Engineer: The site on this bacterial TetR-family transcriptional regulator includes the chain's only tryptophan, on a largely helical surface mixing acidic and hydrophobic residues. The target sequence is MALRGRPRSFDRDLALEKVMEVFWAKGYEGAQLNDLTAAIGVTPPSFYAAFGTKEVAFREAVDLYVATVGSVPMRALEEAGTVRHGIRAMLAGSIDVALSTKPGGCLLILGVVNCLPENLPVREHLFQARRKTVELIAARLERGTREGELPMGTNVAQLAAFYHGILQAISFQARDGATRAELEALIEPALAVLK

The starting nanobody, numbered sequentially rather than by an antibody scheme, is QVQLVESGGGLVQAGGSLRLSCTASGRGASRYNMAWFRQAPGKERDRVSAIGPDGSYTWYHDSVKGRFTISRDNAKNTVYLQMNSLKPEDTAVYYCAATLSLLGSEPSSYDYWGQGTQVTVSS

A model of the two together, with the target as the first chain:
């Protein structure tokens, strides 16, 4: 027997999951209001009653992404027994994330690339999420230095920026239609930088 | 690979409580997005609750909001579903499921499944 009646036209938390998927696929400026309302099965007034604005919905979608899908590669990095294994697992996980949506890529990288002046607050929110990603990479590398896995004097900030650049490359190349094999081919060259 | 083992099911009177546990084994178990699904006889498998890897995101189906609480203890690689104020319509086989990739409400979004544990709520 199907569940009786839909909850109050929509479940806001489930709606946010669907909203996140739309923004992940189309980006902030590419997602139109009717893409969002169609995905969650509501009218424009109901959408605005639930989220206030498209900008608020996007900020919440980014936060959800970070707490769920986007956290998988970063947890793999943190939990790995060695820096090398951690970086490999992070890059592999980012490839999985980048290939799990069409047309490909990562919400944190591709959600806002260029923007109209009115959307600068949206870009800033996403930029702060990306800065946090760089900080997590740096923290893992710093631990590797303290534990003797990396030479004393290792430029942790430089390496963190480099690996974040590889995450960006994965995202853009997935958007360009790169295959899993092509993306995975980046991993060993990226690991060679460690020493 | 990740293996999931549920426990804590059983027979309980309406209004009672049960706590389900899902223990994950395998490398990196704490990285998974986890969910509880349930399947009543003759019904489809529906997502009851979900939790992100660090526990900061949780989701509940409307039919269980306020009565069920999902939590996780990553030190023990265990996800819990505390079920309070149980009703006969909560009777189902409850499944633990895990995914590394896309959070979703459909069973096809999940890569790993437990064997299920029976919950029976008598009136």
């Amino acid at each position: 027997m199907a569940l009786r009646g839909r909850p109050r036209s929509f479940d806001r938390d489930l709606a946010l999951e669907k909203v996140m998927e739309v923004f992940w696929a189309k980006g902030y400026e590419g997602a139109q209001l009717n893409d969002l309302t169609a995905a969650i099965g509501v009218t424009p007034p109901s959408f605005y009653a639930a989220f206030g604005t498209k900008e608020v919905a996007f900020r919440e979608a980014v936060d959800l992404y970070v707490a769920t899908v986007g956290s998988v590669p970063m947890r793999a990095l943190e939990e790995a027994g060695t820096v090398r294994h951690g970086i490999r697992a992070m890059l592999a996980g980012s490839i999985d994330v980048a290939l799990s949506t069409k047309p490909g890529g990562c919400l944190l990288i591709l959600g806002v690339v260029n923007c109209l002046p009115e959307n600068l607050p949206v870009r800033e929110h996403l930029f702060q999420a990306r800065r946090k990603t760089v900080e997590l990479i740096a923290a893992r590398l710093e631990r590797g230095t303290r534990e003797g896995e990396l030479p004393m004097g290792t430029n942790v900030a430089q390496l963190a920026a480099f690996y974040h650049g590889i995450l960006q490359a994965i995202s853009f190349q997935a958007r360009d239609g790169a295959t899993r094999a092509e993306l995975e081919a980046l991993i060993e060259p990226a690991l060679a930088v460690l020493k | 690979q990740v293996q999931l083992v549920e426990s804590g099911g059983g027979l309980v009177q309406a209004g009672g409580s049960l706590r389900l546990s899902c223990t994950a084994s395998g490398r990196g178990a704490s990285r998974y997005n986890m969910a509880w699904f349930r399947q009543a006889p003759g019904k489809e498998r529906d997502r009851v609750s979900a939790i992100g890897p660090d526990g900061s995101y949780t989701w509940y189906h409307d039919s269980v909001k306020g009565r069920f609480t999902i939590s996780r203890d990553n030190a023990k690689n265990t996800v819990y579903l505390q079920m309070n104020s149980l009703k006969p319509e909560d009777t189902a086989v409850y499944y633990c499921a895990a995914t590394l990739s896309l959070l979703g409400s459909e069973p096809s979004s999940y890569d790993y499944w437990g064997q299920g544990t029976q919950v029976t709520v008598s009136s």

What kind of evidence do we have?

Analyst: Every structure and every effect on binding here is computed, not measured. The starting design has no reliable predicted placement on the target. Each mutant is compared with the reference, meaning the best design so far.

Engineer: What does P53->E in the binder's CDR2 do?

Analyst: It ranks lower than the start. Trading a rigid ring for a flexible acid leaves the binder still without a dependable pose, so contacts cannot explain the drop.

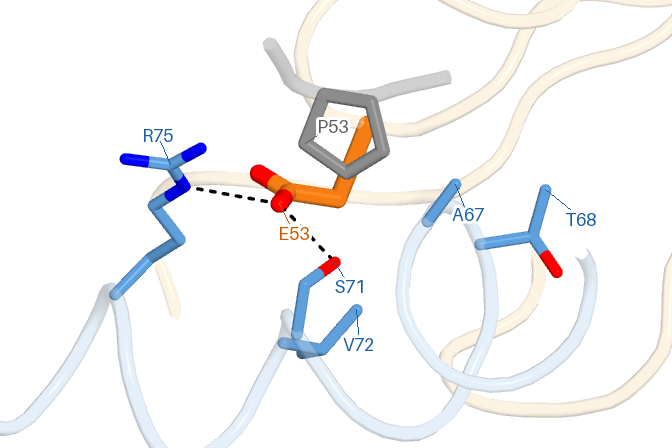
P53->E near target T68, V72 and R75, with the old side chain gray, the new one orange and target residues blue. These views use one predicted model apiece and draw its polar contacts as dashes; a bond that most other predictions lack is treated as absent in the text.

Engineer: And L103->I in CDR3?

Analyst: That comes out ahead in the prediction and becomes the reference. The binder now has a defined pose, with I103 against target E17, M20, L64 and T68. Isoleucine is as hydrophobic as leucine but branches nearer the backbone, a shape that may suit this patch.

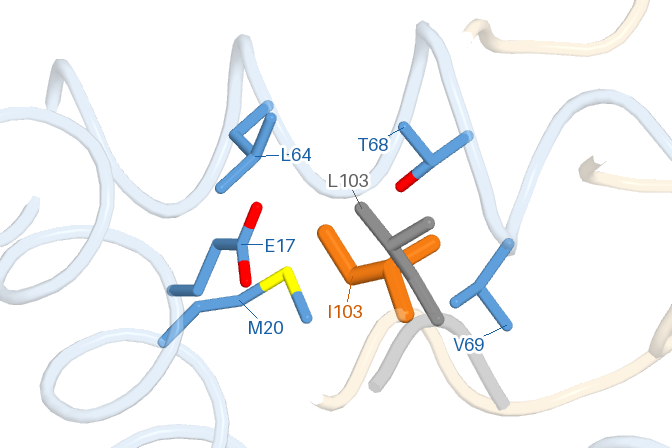
L103->I with target E17, M20, L64 and T68.

Engineer: How does G28->R in CDR1 fare?

Analyst: It ranks about level, so glycine stays. G28 has no consistent contact, whereas arginine lies against target E79 and hydrogen-bonds to its backbone. Binder N33 also gains a hydrogen bond to the backbone of target T68, and binder L102 meets target E21. These additions bring no net predicted benefit.

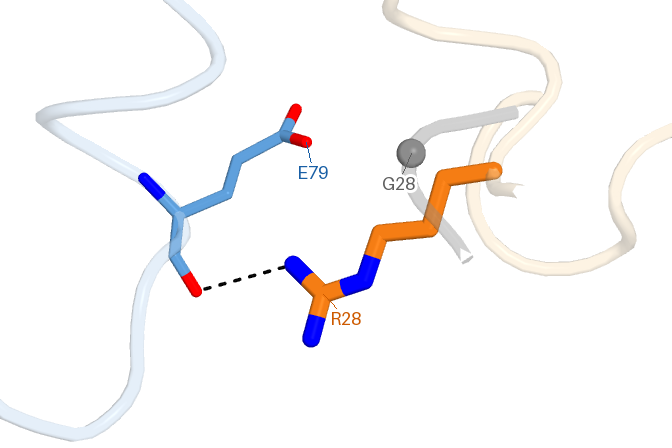
G28->R beside target E79.

Engineer: What about S30->Q, in the same loop?

Analyst: The mutant ranks lower. S30 hydrogen-bonds to target E79 and, through a backbone bond, to target R75. With glutamine the pose becomes uncertain. The longer side chain may overshoot a partner that serine's hydroxyl reaches comfortably.

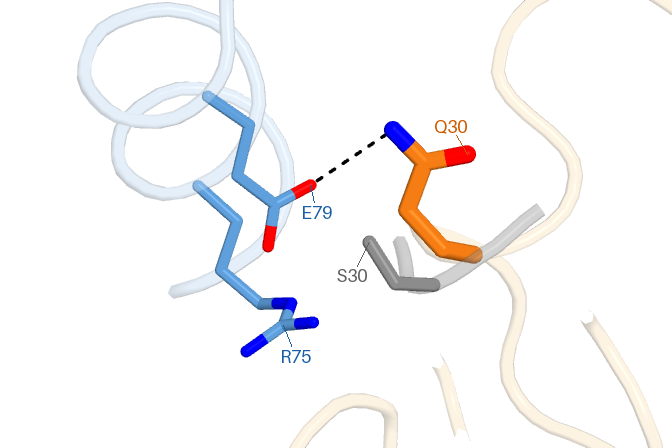
S30->Q with target R75 and E79.

Engineer: What does P53->E do with I103 present?

Analyst: It falls far behind in the prediction. Proline rests on target T68 and R75, and glutamate leaves no trustworthy pose. An acid might seem a natural partner for R75, but the ring's compact packing and its restraint on the loop probably matter more.

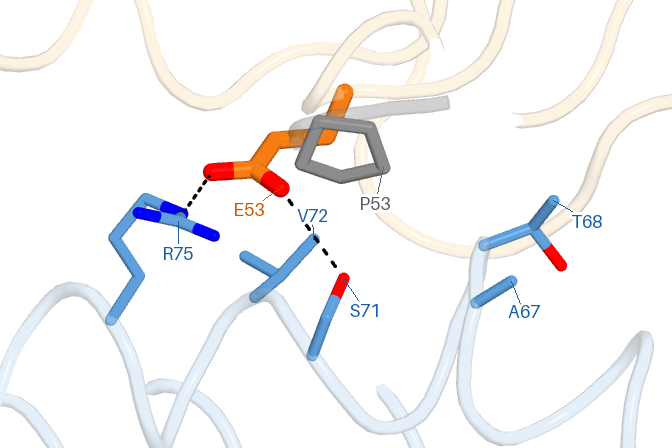
P53->E with target T68, S71 and R75.

Engineer: How about L100->T in CDR3?

Analyst: This ranks higher and is carried forward. Leucine presses against target V72, which threonine only grazes. Meanwhile binder N33 gains the hydrogen bond to the backbone of target T68, and binder S101 reaches target V97. A smaller residue here may let its neighbors settle closer.

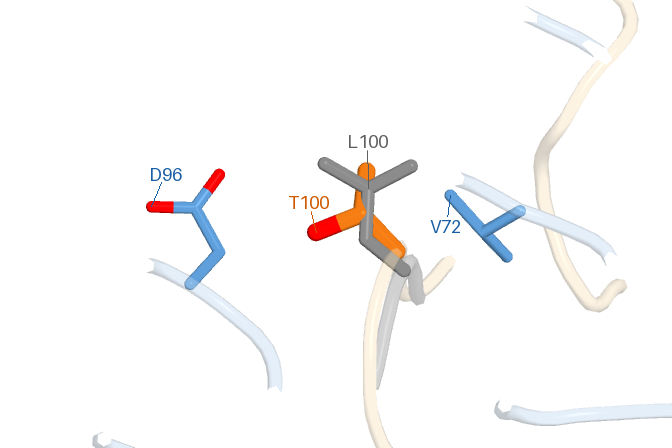
L100->T near target V72 and D96.

Engineer: What happens with D54->F in CDR2?

Analyst: It ranks far lower. Aspartate only brushes target A67 and R75, yet phenylalanine leaves the binder without a credible pose. Such light contacts explain little, though the small acid may support the loop's turn or complement R75's charge.

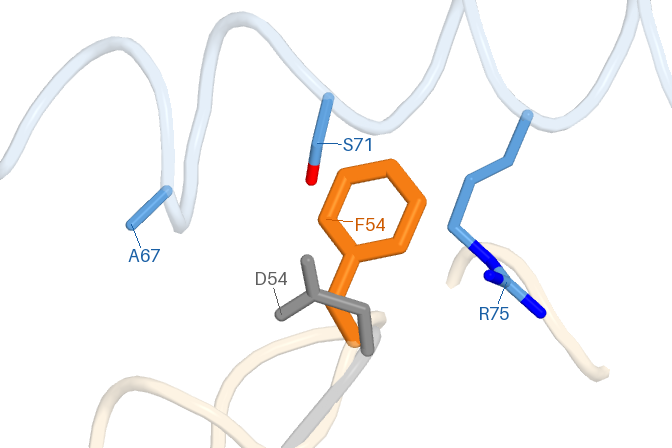
D54->F laid onto the earlier design's pose, near target A67, S71 and R75.

Engineer: And S109->R in CDR3?

Analyst: The prediction puts it far ahead, making it the reference. Serine has no lasting contact, while arginine forms a salt bridge with target E21. Binder S101 gains a backbone hydrogen bond with target S100, and I103's packing on target E17 and M20 firms up. The long, positive side chain plausibly anchors the loop to this acidic stretch.

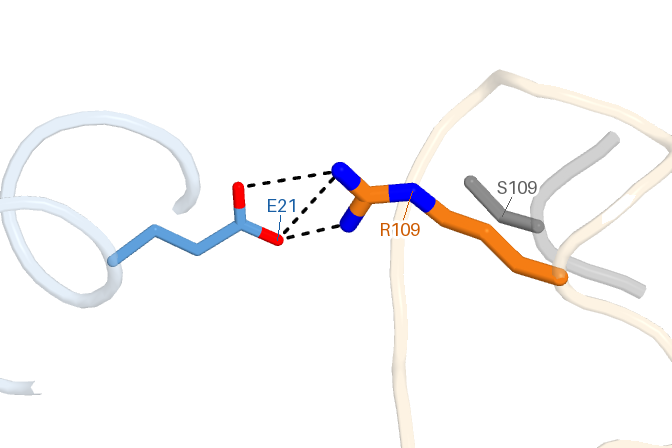
S109->R with target E21.

Engineer: What does S56->R in CDR2 give?

Analyst: Essentially a tie, so serine remains. S56 skims target A67, and arginine finds no stable partner. Binder R31 loses its contact with target V72, and binder S101 its bond with target S100, without an evident cost. Positive charge alone seems to offer little.

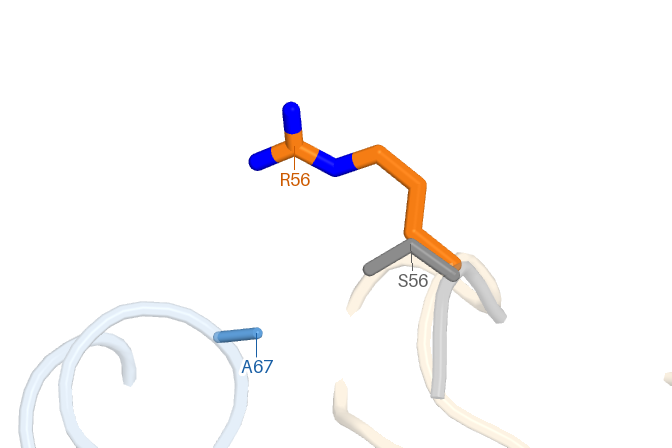
S56->R near target A67.

Engineer: What if I103->L restores the original residue?

Analyst: That mutant ranks far lower. Of isoleucine's target partners, E17, M20, L64 and T68, leucine keeps only T68. Binder P53 also loses target R75, and binder S101 loses target V97 and its bond with S100. The two side chains are isomers, so shape is the likely cause, with effects spreading across the interface.

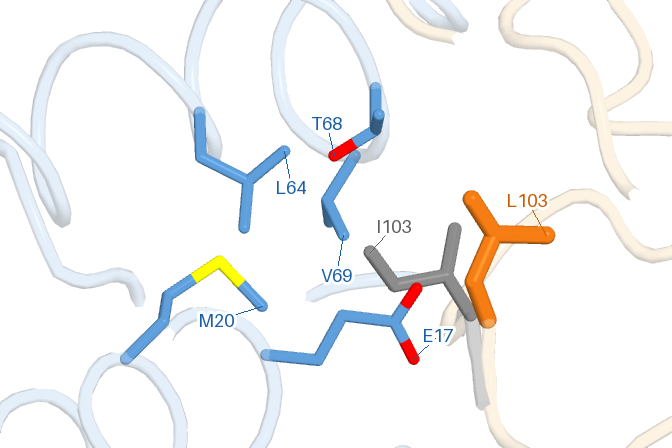
I103->L with target E17, M20, L64 and T68.

Engineer: How does S101->Y in CDR3 compare?

Analyst: It comes out behind in the prediction. Tyrosine keeps serine's contacts with target D96 and V97 and adds V69 and V72, but lacks the backbone bond with target S100. Binder S30 regains its backbone bond with target R75, while binder R31, P53 and L102 lose target V72, R75 and W24, respectively. The ring seems to win its contacts by displacing others.

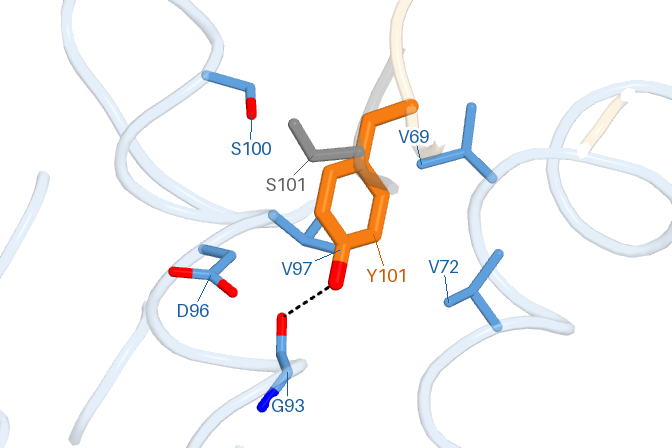
S101->Y among target V69, V72, D96, V97 and S100.

Engineer: And I103->F?

Analyst: Phenylalanine ranks lower. It retains target E17 and T68 but gives up M20 and L64, the two most hydrophobic partners. Binder S30, T100 and L102 pick up target R75, V72 and E21, but binder S101 loses target V97, and both S101 and L102 lose contacts with target S100. A flat ring apparently fits less well than isoleucine's branch.

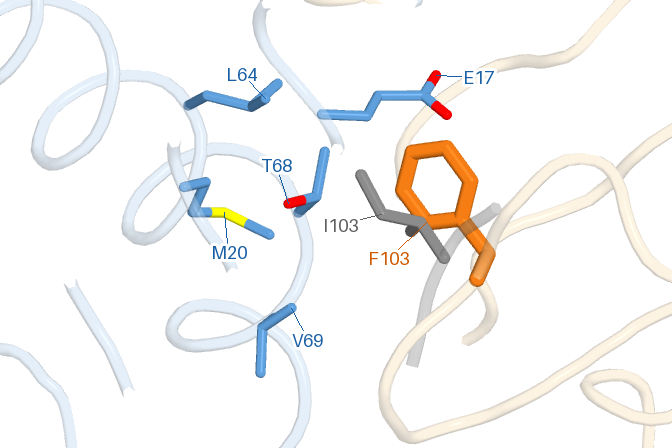
I103->F with target E17, M20, L64 and T68.

Engineer: What does N33->M do in CDR1?

Analyst: The prediction places it behind the reference. Asparagine both rests on target T68 and hydrogen-bonds to its backbone. Methionine touches T68 and V69 but cannot supply that bond. Binder S30 gains its bond with target R75, while binder R31 and S101 lose target V72 and V97. Hydrophobic contact appears to be a poor substitute for the amide.

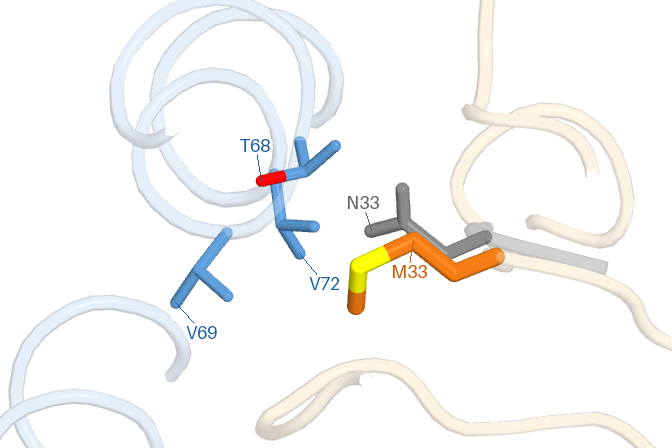
N33->M with target T68, V69 and V72.

Engineer: And N33->E?

Analyst: It ranks far lower, with no dependable pose remaining. Asparagine probably donates its hydrogen bond to a backbone carbonyl. Charged glutamate cannot donate one, and would bring negative charge toward that oxygen.

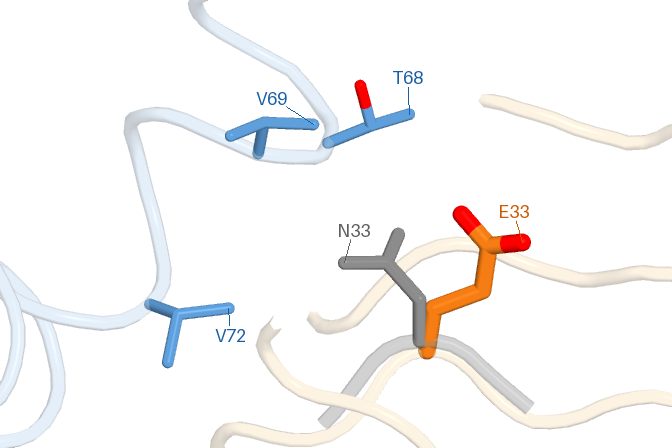
N33->E laid onto the earlier design's pose, near target T68, V69 and V72.

Engineer: How does S101->L fare?

Analyst: Leucine comes out behind in the prediction. It touches target D96 and S100, but loses serine's contact with V97 and the backbone bond with S100. New contacts from binder S30 to target R75 and binder T100 to target V72 do not compensate. As with tyrosine, bulk may push the loop out of position.

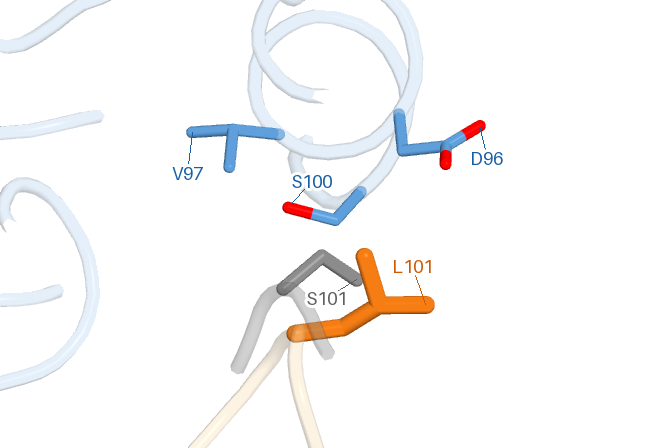
S101->L with target D96, V97 and S100.

Engineer: What about T100->W?

Analyst: That replacement ranks far lower. Threonine lightly touches target V72 and V97, whereas tryptophan spreads over V72, G93 and D96. Binder S30 gains its bond with target R75, but binder R31 loses target V72 and R75, and binder S101 loses its bond with target S100. Together with the leucine result, this suggests that large residues crowd the spot.

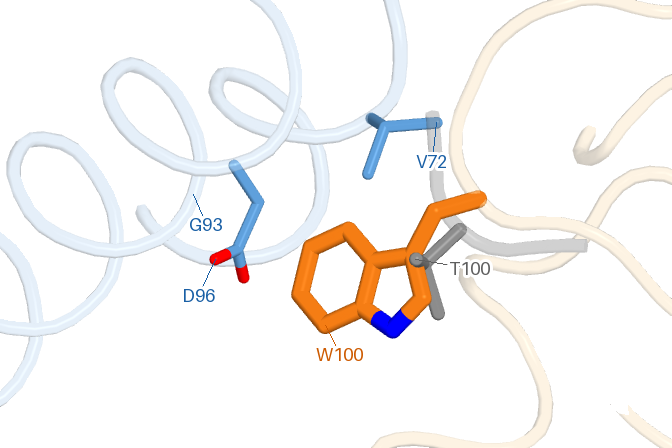
T100->W with target V72, G93 and D96.

Engineer: What does N33->S give?

Analyst: A mutant far behind in the prediction. Serine hardly reaches target T68 and makes no bond to its backbone. Binder S30 and L102 gain target R75 and E21, but binder R31 loses R75, and binder S101 loses target V97 and its bond with S100. The hydroxyl can donate a hydrogen bond, but probably sits on too short a side chain.

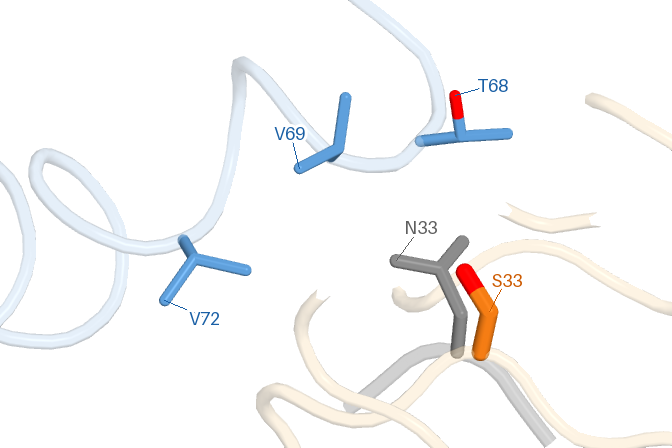
N33->S with target T68, V69 and V72.

Engineer: And N33->H?

Analyst: Histidine also ranks far lower. Asparagine's packing and hydrogen bond at target T68 give way to an unresolved pose. Histidine can be a donor too, but its ring may be too bulky or wrongly angled.

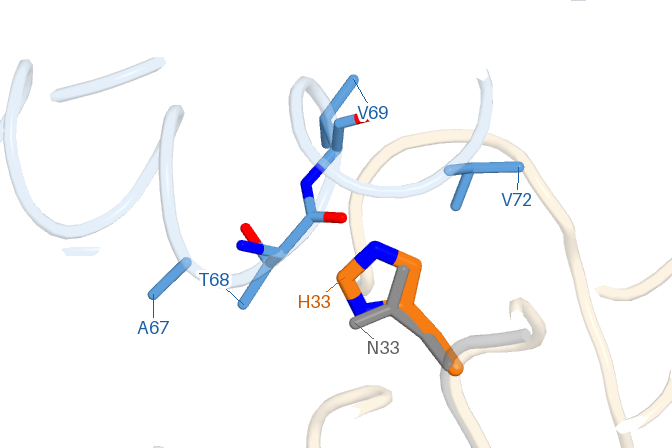
N33->H laid onto the earlier design's pose, near target A67, T68, V69 and V72.

Engineer: Which design is best overall?

Analyst: The one carrying L103->I, L100->T and S109->R. It ranks far higher than the start and has a confidently predicted interface. Its sequence is QVQLVESGGGLVQAGGSLRLSCTASGRGASRYNMAWFRQAPGKERDRVSAIGPDGSYTWYHDSVKGRFTISRDNAKNTVYLQMNSLKPEDTAVYYCAATTSLIGSEPSRYDYWGQGTQVTVSS

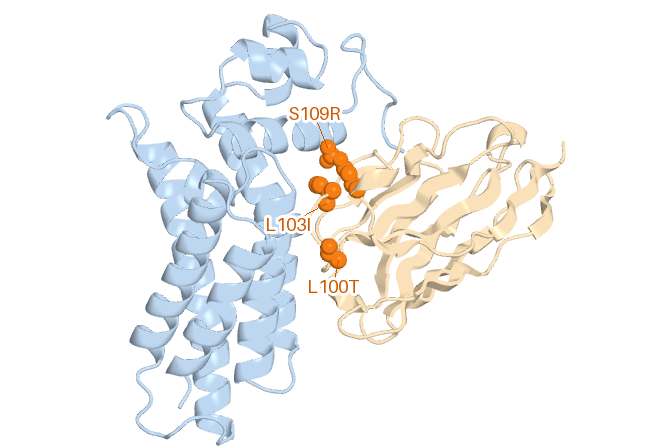
The final complex, with the target pale blue, the binder pale orange and the side chains that differ from the start as orange spheres.

Engineer: So what does this target want from a binder?

Analyst: In CDR3, the predictions favor isoleucine at 103 against target E17, M20, L64 and T68, and arginine at 109 paired with target E21. They prefer small residues at 100 and 101, near target V72, D96 and V97, with binder L102 lying on target W24 and S100.

In the other loops, they favor asparagine at 33 for the backbone of target T68, serine at 30 for target E79, and proline at 53 against target R75, with aspartate kept at 54.

Other modelled contacts are untested by replacement. Binder R31 lies on target V72, R75 and A76, binder R47 and Y57 engage target E17, and binder W59 covers target D11, D13 and L14. Binder D62 sits near target D11, a possible repulsion.

The predictions disfavor bulk at 54, 100 and 101, leucine or phenylalanine at 103, glutamine at 30, glutamate at 53, and every alternative tried at 33. Arginine earns a predicted gain where it forms a salt bridge, but none at 28 or 56, and extra contacts count for little when they cost the neighbors theirs.